User: The target is the very-short-patch-repair endonuclease from Mesorhizobium sp. YR577.

Target sequence: MTEGERKLWLELREFRRLYGIHVRRQAPLGPYIADFVIHERHLIIEVDGEHHFTATGHARDRKRDEWLASQGYKTLRFNTGELSDSFDGCVEEILRELGLMTGSEVTPTPNLSPQGGGGLC

Starting antibody Fv, with heavy (HC) and light (LC) chains each numbered sequentially: VH: EVQLVESGGGLVQPGGSLRLSCAASEFTFSEYSMSWVRQAPGKGLEWVSVIYSSGSTYYADSVKGRFTISRDNSKNTLYLQMNSLRAEDTGVYYCARGDNDRIDYWGQGTLVTVSS VL: DIQMTQSPSSLSASVGDRVTITCQASQDIDDYLNWYQQKPGKAPKLLIFDASNLHTGVPSRFSASGSGTDFTFTISSLQPEDIATYYCHQDFDEHETFGQGTRLEIK

Modelled complex:
Amino acid sequence: MTEGERKLWLELREFRRLYGIHVRRQAPLGPYIADFVIHERHLIIEVDGEHHFTATGHARDRKRDEWLASQGYKTLRFNTGELSDSFDGCVEEILRELGLMTGSEVTPTPNLSPQGGGGLC
Amino acid sequence: EVQLVESGGGLVQPGGSLRLSCAASEFTFSEYSMSWVRQAPGKGLEWVSVIYSSGSTYYADSVKGRFTISRDNSKNTLYLQMNSLRAEDTGVYYCARGDNDRIDYWGQGTLVTVSS
Amino acid sequence: DIQMTQSPSSLSASVGDRVTITCQASQDIDDYLNWYQQKPGKAPKLLIFDASNLHTGVPSRFSASGSGTDFTFTISSLQPEDIATYYCHQDFDEHETFGQGTRLEIK
Repeated sequence: MTEGERKLWLELREFRRLYGIHVRRQAPLGPYIADFVIHERHLIIEVDGEHHFTATGHARDRKRDEWLASQGYKTLRFNTGELSDSFDGCVEEILRELGLMTGSEVTPTPNLSPQGGGGLC
Repeated sequence: EVQLVESGGGLVQPGGSLRLSCAASEFTFSEYSMSWVRQAPGKGLEWVSVIYSSGSTYYADSVKGRFTISRDNSKNTLYLQMNSLRAEDTGVYYCARGDNDRIDYWGQGTLVTVSS
Repeated sequence: DIQMTQSPSSLSASVGDRVTITCQASQDIDDYLNWYQQKPGKAPKLLIFDASNLHTGVPSRFSASGSGTDFTFTISSLQPEDIATYYCHQDFDEHETFGQGTRLEIK
């Protein structure tokens, strides 16, 4: 497990206590292994490594994501840079996807918006 | 109160087939994972299969290829199709609900006896 | 598969005794462990979820703790109605497993 994956897992494992959300790690889904899955929300969370920056890596990711989408799953994908530079933003994006971000359209922090926290983080 | 009622158990010969049903009520069936757990006479609990709200299914190695779990959300019903039954499949089969995958409620079970 | 080993397989204790049952996982499962009670002739009931949380309506004499691979279930003062078989259960991965059970008898 990469450093980014480990750090994200430490946060996601608390979701069961904090939100009643069961996050499973290294979950088999057809021919693929998902880094993290929440079956009840049809959500996959992937941490991209170096392979995903090659042409071959992009083709594999598209095929994987298309197959998983055919099974009803949406994939949130984060690269290691995003996790390093804007970890809290990545977690907020996951919470938003789960419907756990409350009534504010802007993240209320001292800096008003985490750099890189929107979009993919 | 969550209600789970199993049916379809009975006596069957080795190699035969049965289809178990579980009628669910008092909760939004489509939002929960559903499991089958069995118990041989005088023995412990053995997980058999799960189907998630997404439709993804998983099976114990002892039943993979022979049993098929399915659900019909429009009828609030869980199914287990059991083919190629063996004597070791004998037991009480419980329908169970998973709330965020945690089994939190069980039916009373239906008995399956596989005997010559 | 993640194997769950309970200890002891059976035990006998008097009303009022403190009873302890242990469960060991073959790998780290965090707190993804649940405890079930099955009274004779009945379906199992969830007592404790996520290693330590009491399910709705469960008496406070039941408690549990642990994380990782080693888990403990305790009845602080055994009552006659606690005669049952107790199971630990992991839901860490999709291929869920139960311990073999601990039969608890009174006396």

Reply: All structures and binding effects described here are computed predictions, not laboratory measurements.

User: Does HC Asn100→Gln loosen the binder's hold on the target?

Reply: No, the predicted hold is about the same. In CDR-H3, the longer amide trades a hydrogen bond to target Gly20's backbone for one to target His22's, and rests against target Glu40. The exchange seems even, and the starting design stays.

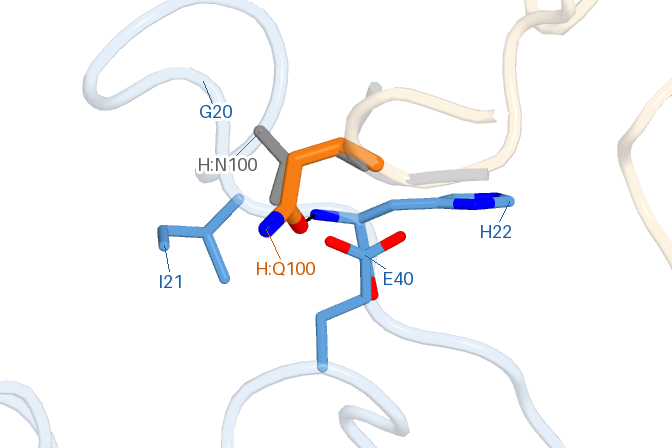
HC Asn100→Gln, old side chain gray and new orange, with target Gly20, His22 and Glu40 in blue. In every panel, a dashed line is a polar contact in that particular model; the text goes by what most predictions agree on, which may be fewer bonds.

User: Does pairing HC Asn100→Gln with LC Tyr32→Phe make it bind better?

Reply: Yes, predicted binding goes up, and both mutations are kept. In CDR-L1, Phe32 retains the ring's contacts with target Arg16 and His22 but loses the hydrogen bond to target Val23's backbone. HC Gln100 adds a hydrogen bond to target Glu40. Since that mutation was neutral alone, removing the hydroxyl appears to make the difference, at least in this pairing.

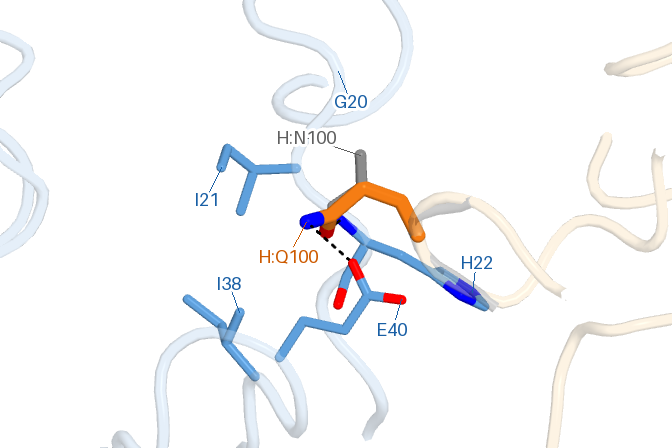
HC Asn100→Gln beside target Gly20, His22, Ile38 and Glu40.

User: How do LC Phe32→Tyr, Asp50→Leu and Glu94→Asp affect the bound state?

Reply: It is predicted to be greatly destabilised, so the variant is dropped. LC Asp50 formed a salt bridge with target Arg16, and LC Glu94 reached target Arg24 and His39. No reliable pose emerges to show what replaces these contacts or which mutation is responsible.

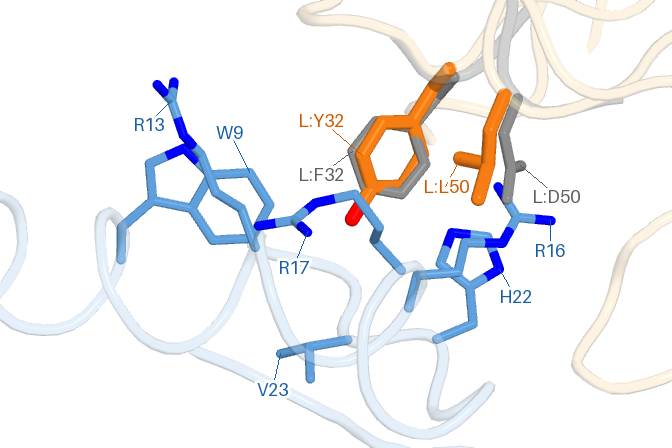
LC Phe32→Tyr and Asp50→Leu near target Arg13, Arg16 and His22.

User: True or false: HC Gln100→Ser, HC Arg102→Asp and LC Asp50→Glu change binding very little.

Reply: False; predicted binding deteriorates sharply, and none is kept. All three original residues contacted target Arg16, and HC Gln100 also bonded to target His22 and Glu40. Extra negative charge near an arginine sounds helpful, yet this binder cannot be placed with confidence, leaving the cause unclear.

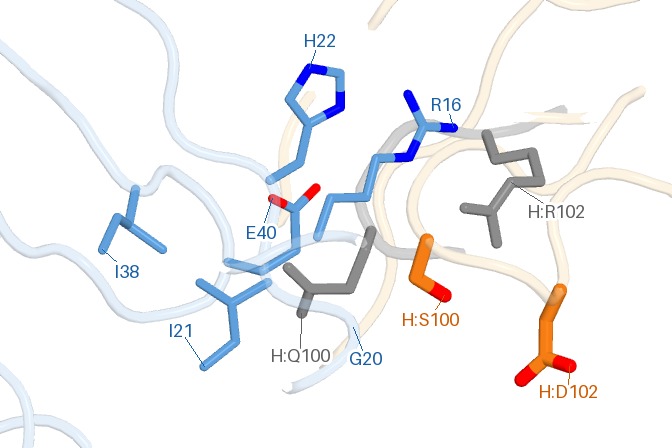
HC Gln100→Ser and Arg102→Asp near target Arg16, His22 and Glu40.

User: Does HC Ser56→Met undermine the best design so far?

Reply: No, it builds on it in the predictions and is carried forward. This CDR-H2 serine hydrogen-bonded to target Tyr73, whereas methionine lies against target Leu29, Trp67 and Gln71. Covering that largely hydrophobic patch is probably worth more than the small polar contact.

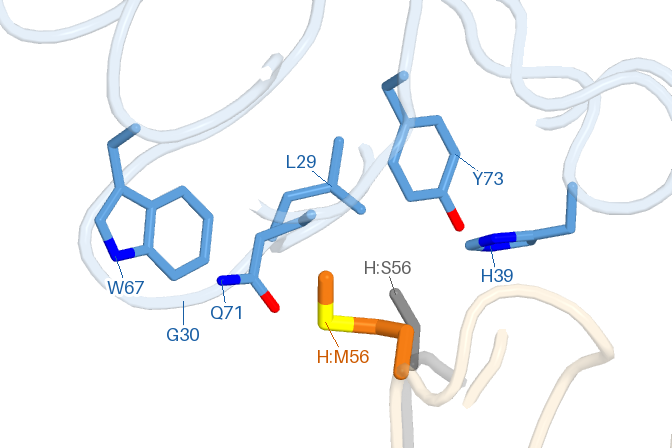
HC Ser56→Met with target Leu29, Trp67, Gln71 and Tyr73.

User: Do HC Arg102→Tyr, LC Asp30→Ala and LC Asp50→Leu improve binding?

Reply: Yes, modelled binding improves, and all three stay. HC Tyr102 only grazes target Arg16 but removes a positive charge beside it. LC Ala30 and Leu50 give up salt bridges to target Arg13 and Arg16, respectively, while still touching them. Reduced repulsion and nonpolar contact may together outweigh those bridges.

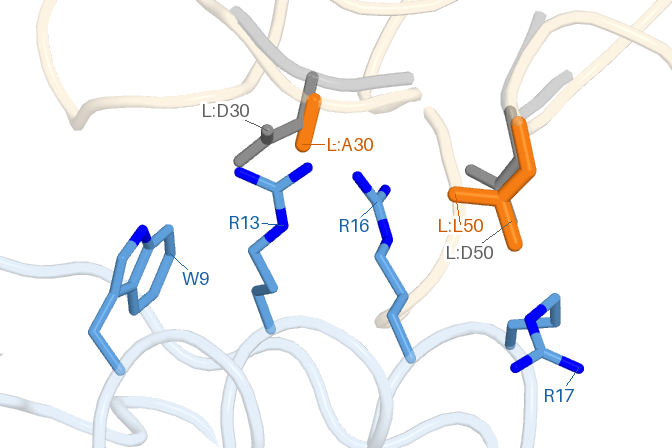
LC Asp30→Ala and Asp50→Leu with target Arg13, Arg16 and Arg17.

User: Do HC Tyr52→Ser, LC Phe92→His and LC Asp93→Arg weaken the hold?

Reply: Yes, the predicted hold is much weaker, and they are discarded. HC Tyr52 engaged target Arg24 and His39, and LC Phe92 met target Trp9. The binder now sits differently, with HC Ser52 bonding to target Glu14 and LC Arg93 against target Tyr19 and Gly20. Losing the aromatic contacts while adding positive charge near target Arg24 may disfavor the earlier pose.

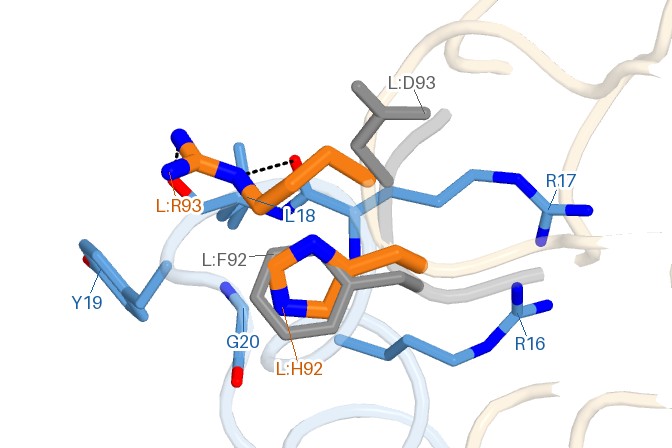
LC Asp93→Arg and Phe92→His near target Leu18, Tyr19 and Gly20, with the old binder laid onto the new pose.

User: Do HC Asp101→His and LC Phe32→Pro make it bind better?

Reply: No, it is predicted to bind far worse, with no dependable pose, so neither is retained. HC Asp101 made a backbone hydrogen bond with target Arg16, and LC Phe32 lay against target Arg16 and His22. Proline removes that aromatic surface and could distort CDR-L1, though either mutation may be responsible.

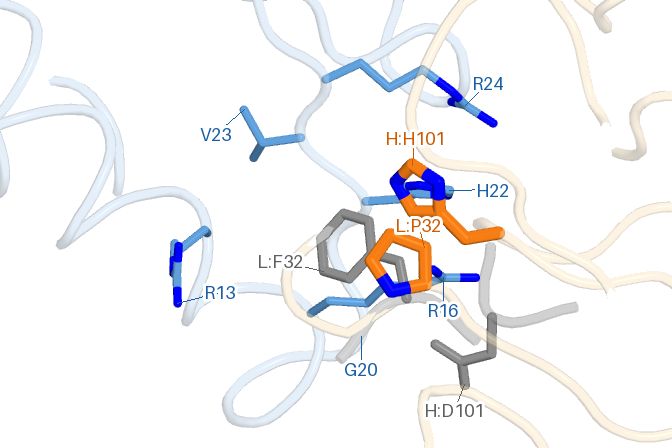
HC Asp101→His and LC Phe32→Pro laid onto the earlier pose, near target Arg16, His22 and Arg24.

User: What is the impact of HC Tyr58→Gly, LC Asp31→Gly and LC Phe32→Lys on the bound state?

Reply: The modelled bound state is strongly destabilised, and the best design so far stands. HC Tyr58 contacted target Pro28 and His39, while LC Asp31 merely brushed target Arg17. LC Lys32 might be repelled by target Arg16, and the glycines might loosen their loops, but there is no trustworthy pose to check.

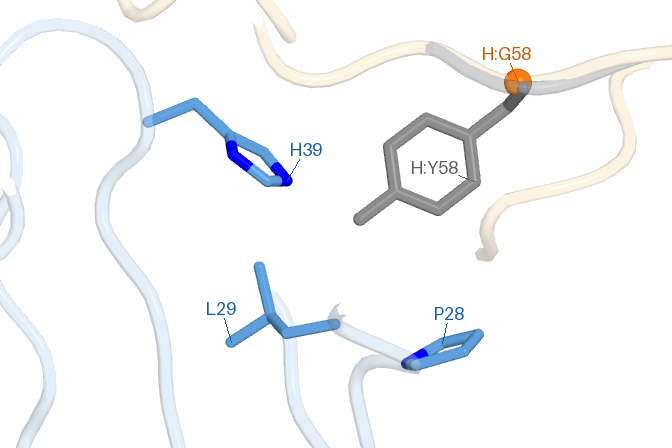
HC Tyr58→Gly laid onto the earlier pose, near target Pro28, Leu29 and His39.

User: True or false: HC Tyr52→His with LC Asp91→Lys makes little difference.

Reply: False; computed binding falls steeply, and the pair is dropped. LC Asp91, in CDR-L3, formed a salt bridge with target Arg16, and HC Tyr52 bonded to target Arg24. Charge reversal and a shorter ring could disrupt both contacts, although the new arrangement is uncertain.

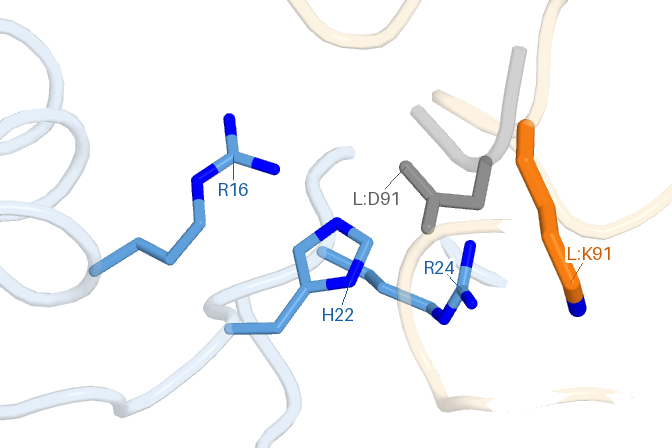
LC Asp91→Lys with target Arg16, His22 and Arg24.

User: Do HC Tyr58→Asp, HC Tyr105→Ile and LC His95→Pro undermine the best design so far?

Reply: No, they improve on its predicted binding and are adopted. HC Asp58 still touches target Pro28 but loses the hydrogen bond to its backbone and the contact with target His39. The other two positions make no steady target contact before or after. The pose shifts, bringing LC Asp93 and Glu94 into salt bridges with target Arg25 and Arg24, and HC Met56 against target Tyr73. That repositioning may explain the gain, but no single mutation can be credited.

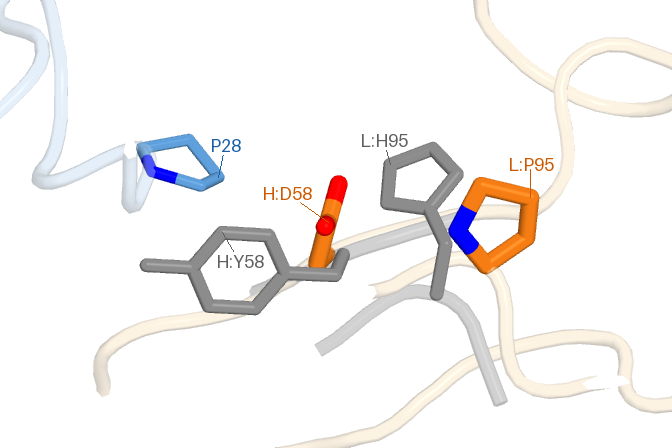
HC Tyr58→Asp and LC His95→Pro with target Pro28, the old binder laid onto the new pose.

User: Do HC Asp99→Tyr, LC Gln27→Tyr and LC Asp31→Gly improve binding?

Reply: No, they make predicted binding far worse and are left behind. HC Asp99 touched target Pro114 and bonded to target Gln115's backbone; tyrosine keeps neither contact. HC Tyr102 also loses a hydrogen bond to target Arg16. Both LC positions had only marginal contacts, so disruption of CDR-H3 is a plausible cause.

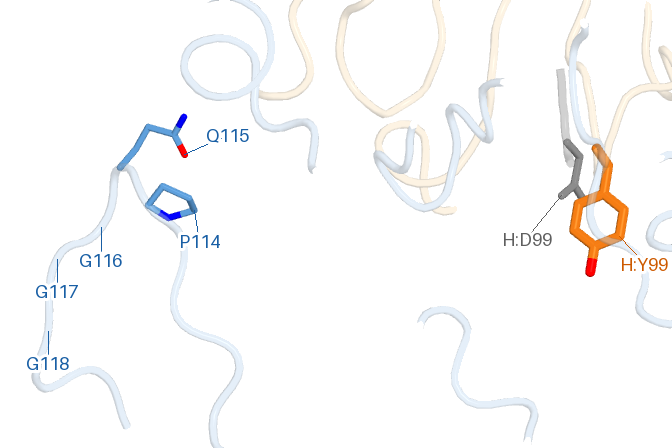
HC Asp99→Tyr beside target Pro114, Gln115 and Gly116.

User: Do HC Tyr52→Arg and Tyr102→Phe reduce the hold?

Reply: Yes, the expected hold is greatly reduced, with no credible pose, so both tyrosines stay. HC Arg52 would put positive charge where tyrosine bonded to target Arg24, and HC Phe102 lacks the hydroxyl for bonding to target Arg16. Either could matter.

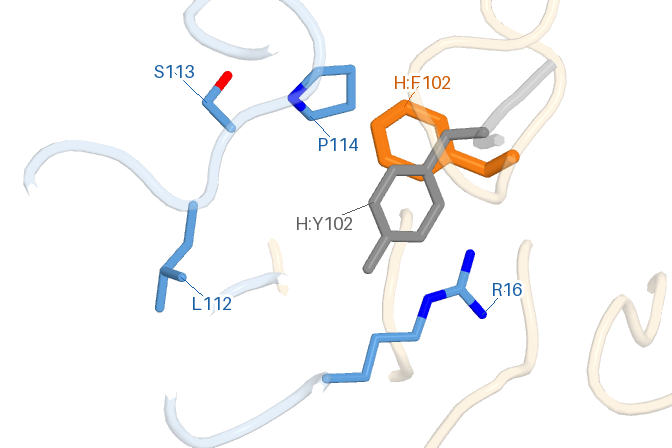
HC Tyr102→Phe laid onto the earlier pose, near target Arg16 and Pro114.

User: Do HC Asp104→Ile and LC Asp91→Glu make it bind better?

Reply: No, predicted binding is worse, and neither is kept. LC Glu91 preserves aspartate's contacts with target Arg16 and His22, while HC Ile104 turns a glancing contact with target Gln115 into a closer one. The contacts do not explain the decline.

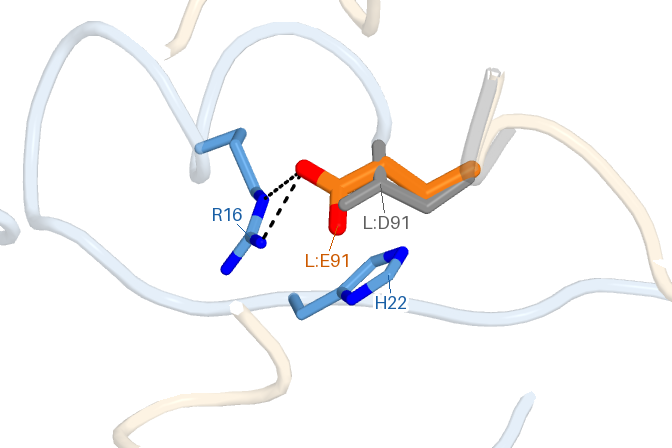
LC Asp91→Glu with target Arg16 and His22.

User: How would you characterise the impact of LC Leu50→Asp on the bound state?

Reply: It is predicted to be destabilised, so leucine stays. In CDR-L2, leucine lies against target Arg16 and Arg17, while aspartate offers only a salt bridge to the former. Nonpolar contact with the long arginine side chains seems more valuable here, perhaps because a charged group must shed water to pair up.

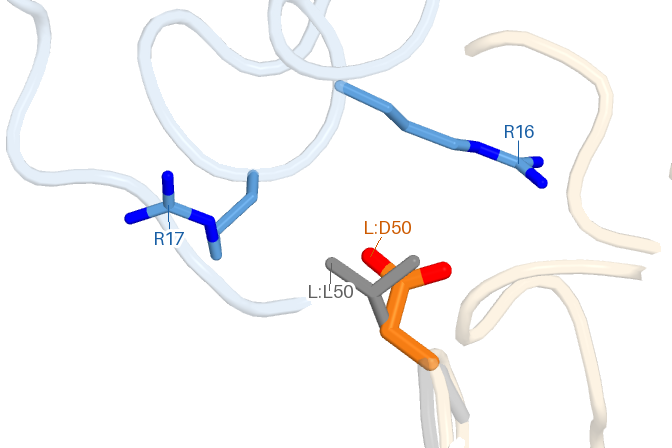
LC Leu50→Asp with target Arg16 and Arg17.

User: Which design is best overall?

Reply: The one with HC Ser56→Met, Tyr58→Asp, Asn100→Gln, Arg102→Tyr and Tyr105→Ile, plus LC Asp30→Ala, Tyr32→Phe, Asp50→Leu and His95→Pro. It is predicted to bind far better than the start, with a confidently modelled interface.

Its sequence: VH: EVQLVESGGGLVQPGGSLRLSCAASEFTFSEYSMSWVRQAPGKGLEWVSVIYSSGMTDYADSVKGRFTISRDNSKNTLYLQMNSLRAEDTGVYYCARGDQDYIDIWGQGTLVTVSS VL: DIQMTQSPSSLSASVGDRVTITCQASQDIADFLNWYQQKPGKAPKLLIFLASNLHTGVPSRFSASGSGTDFTFTISSLQPEDIATYYCHQDFDEPETFGQGTRLEIK

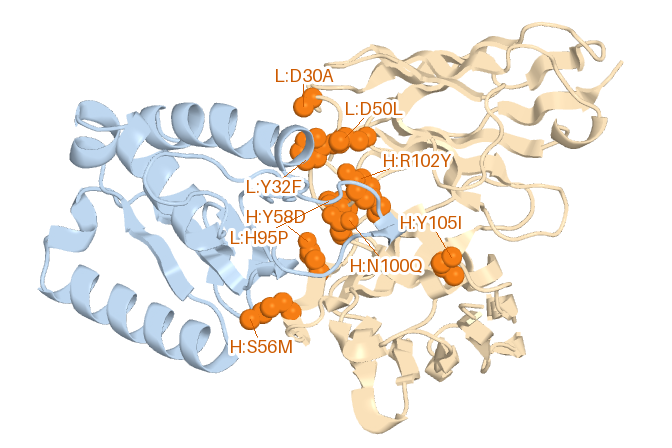
The whole final complex, target pale blue and binder pale orange, with side chains that differ from the start as orange spheres.

User: What does this target want from a binder?

Reply: The predictions favor a mix of acidic and nonpolar side chains around its arginines. LC Asp91 pairs with target Arg16, LC Asp28 with target Arg13, and LC Asp93 with target Arg25, while HC Asp101, LC Glu94 and LC Glu96 surround target Arg24. The clearest evidence supports nonpolar choices: HC Met56 on the target's Leu29 and Trp67 patch, with LC Leu50 and, alongside HC Gln100, LC Phe32 against target Arg16. The favored design also keeps hydrogen bonds from HC Tyr52, Asp99 and Tyr102.

The predictions argue against adding positive charge near the target's arginines, removing the aromatic rings at HC 52 or LC 32, or replacing LC Asp91 or HC Asp99, though these warnings all come from combined mutations. Nor do they favor every possible salt bridge: at LC 50, leucine suits this target better than aspartate.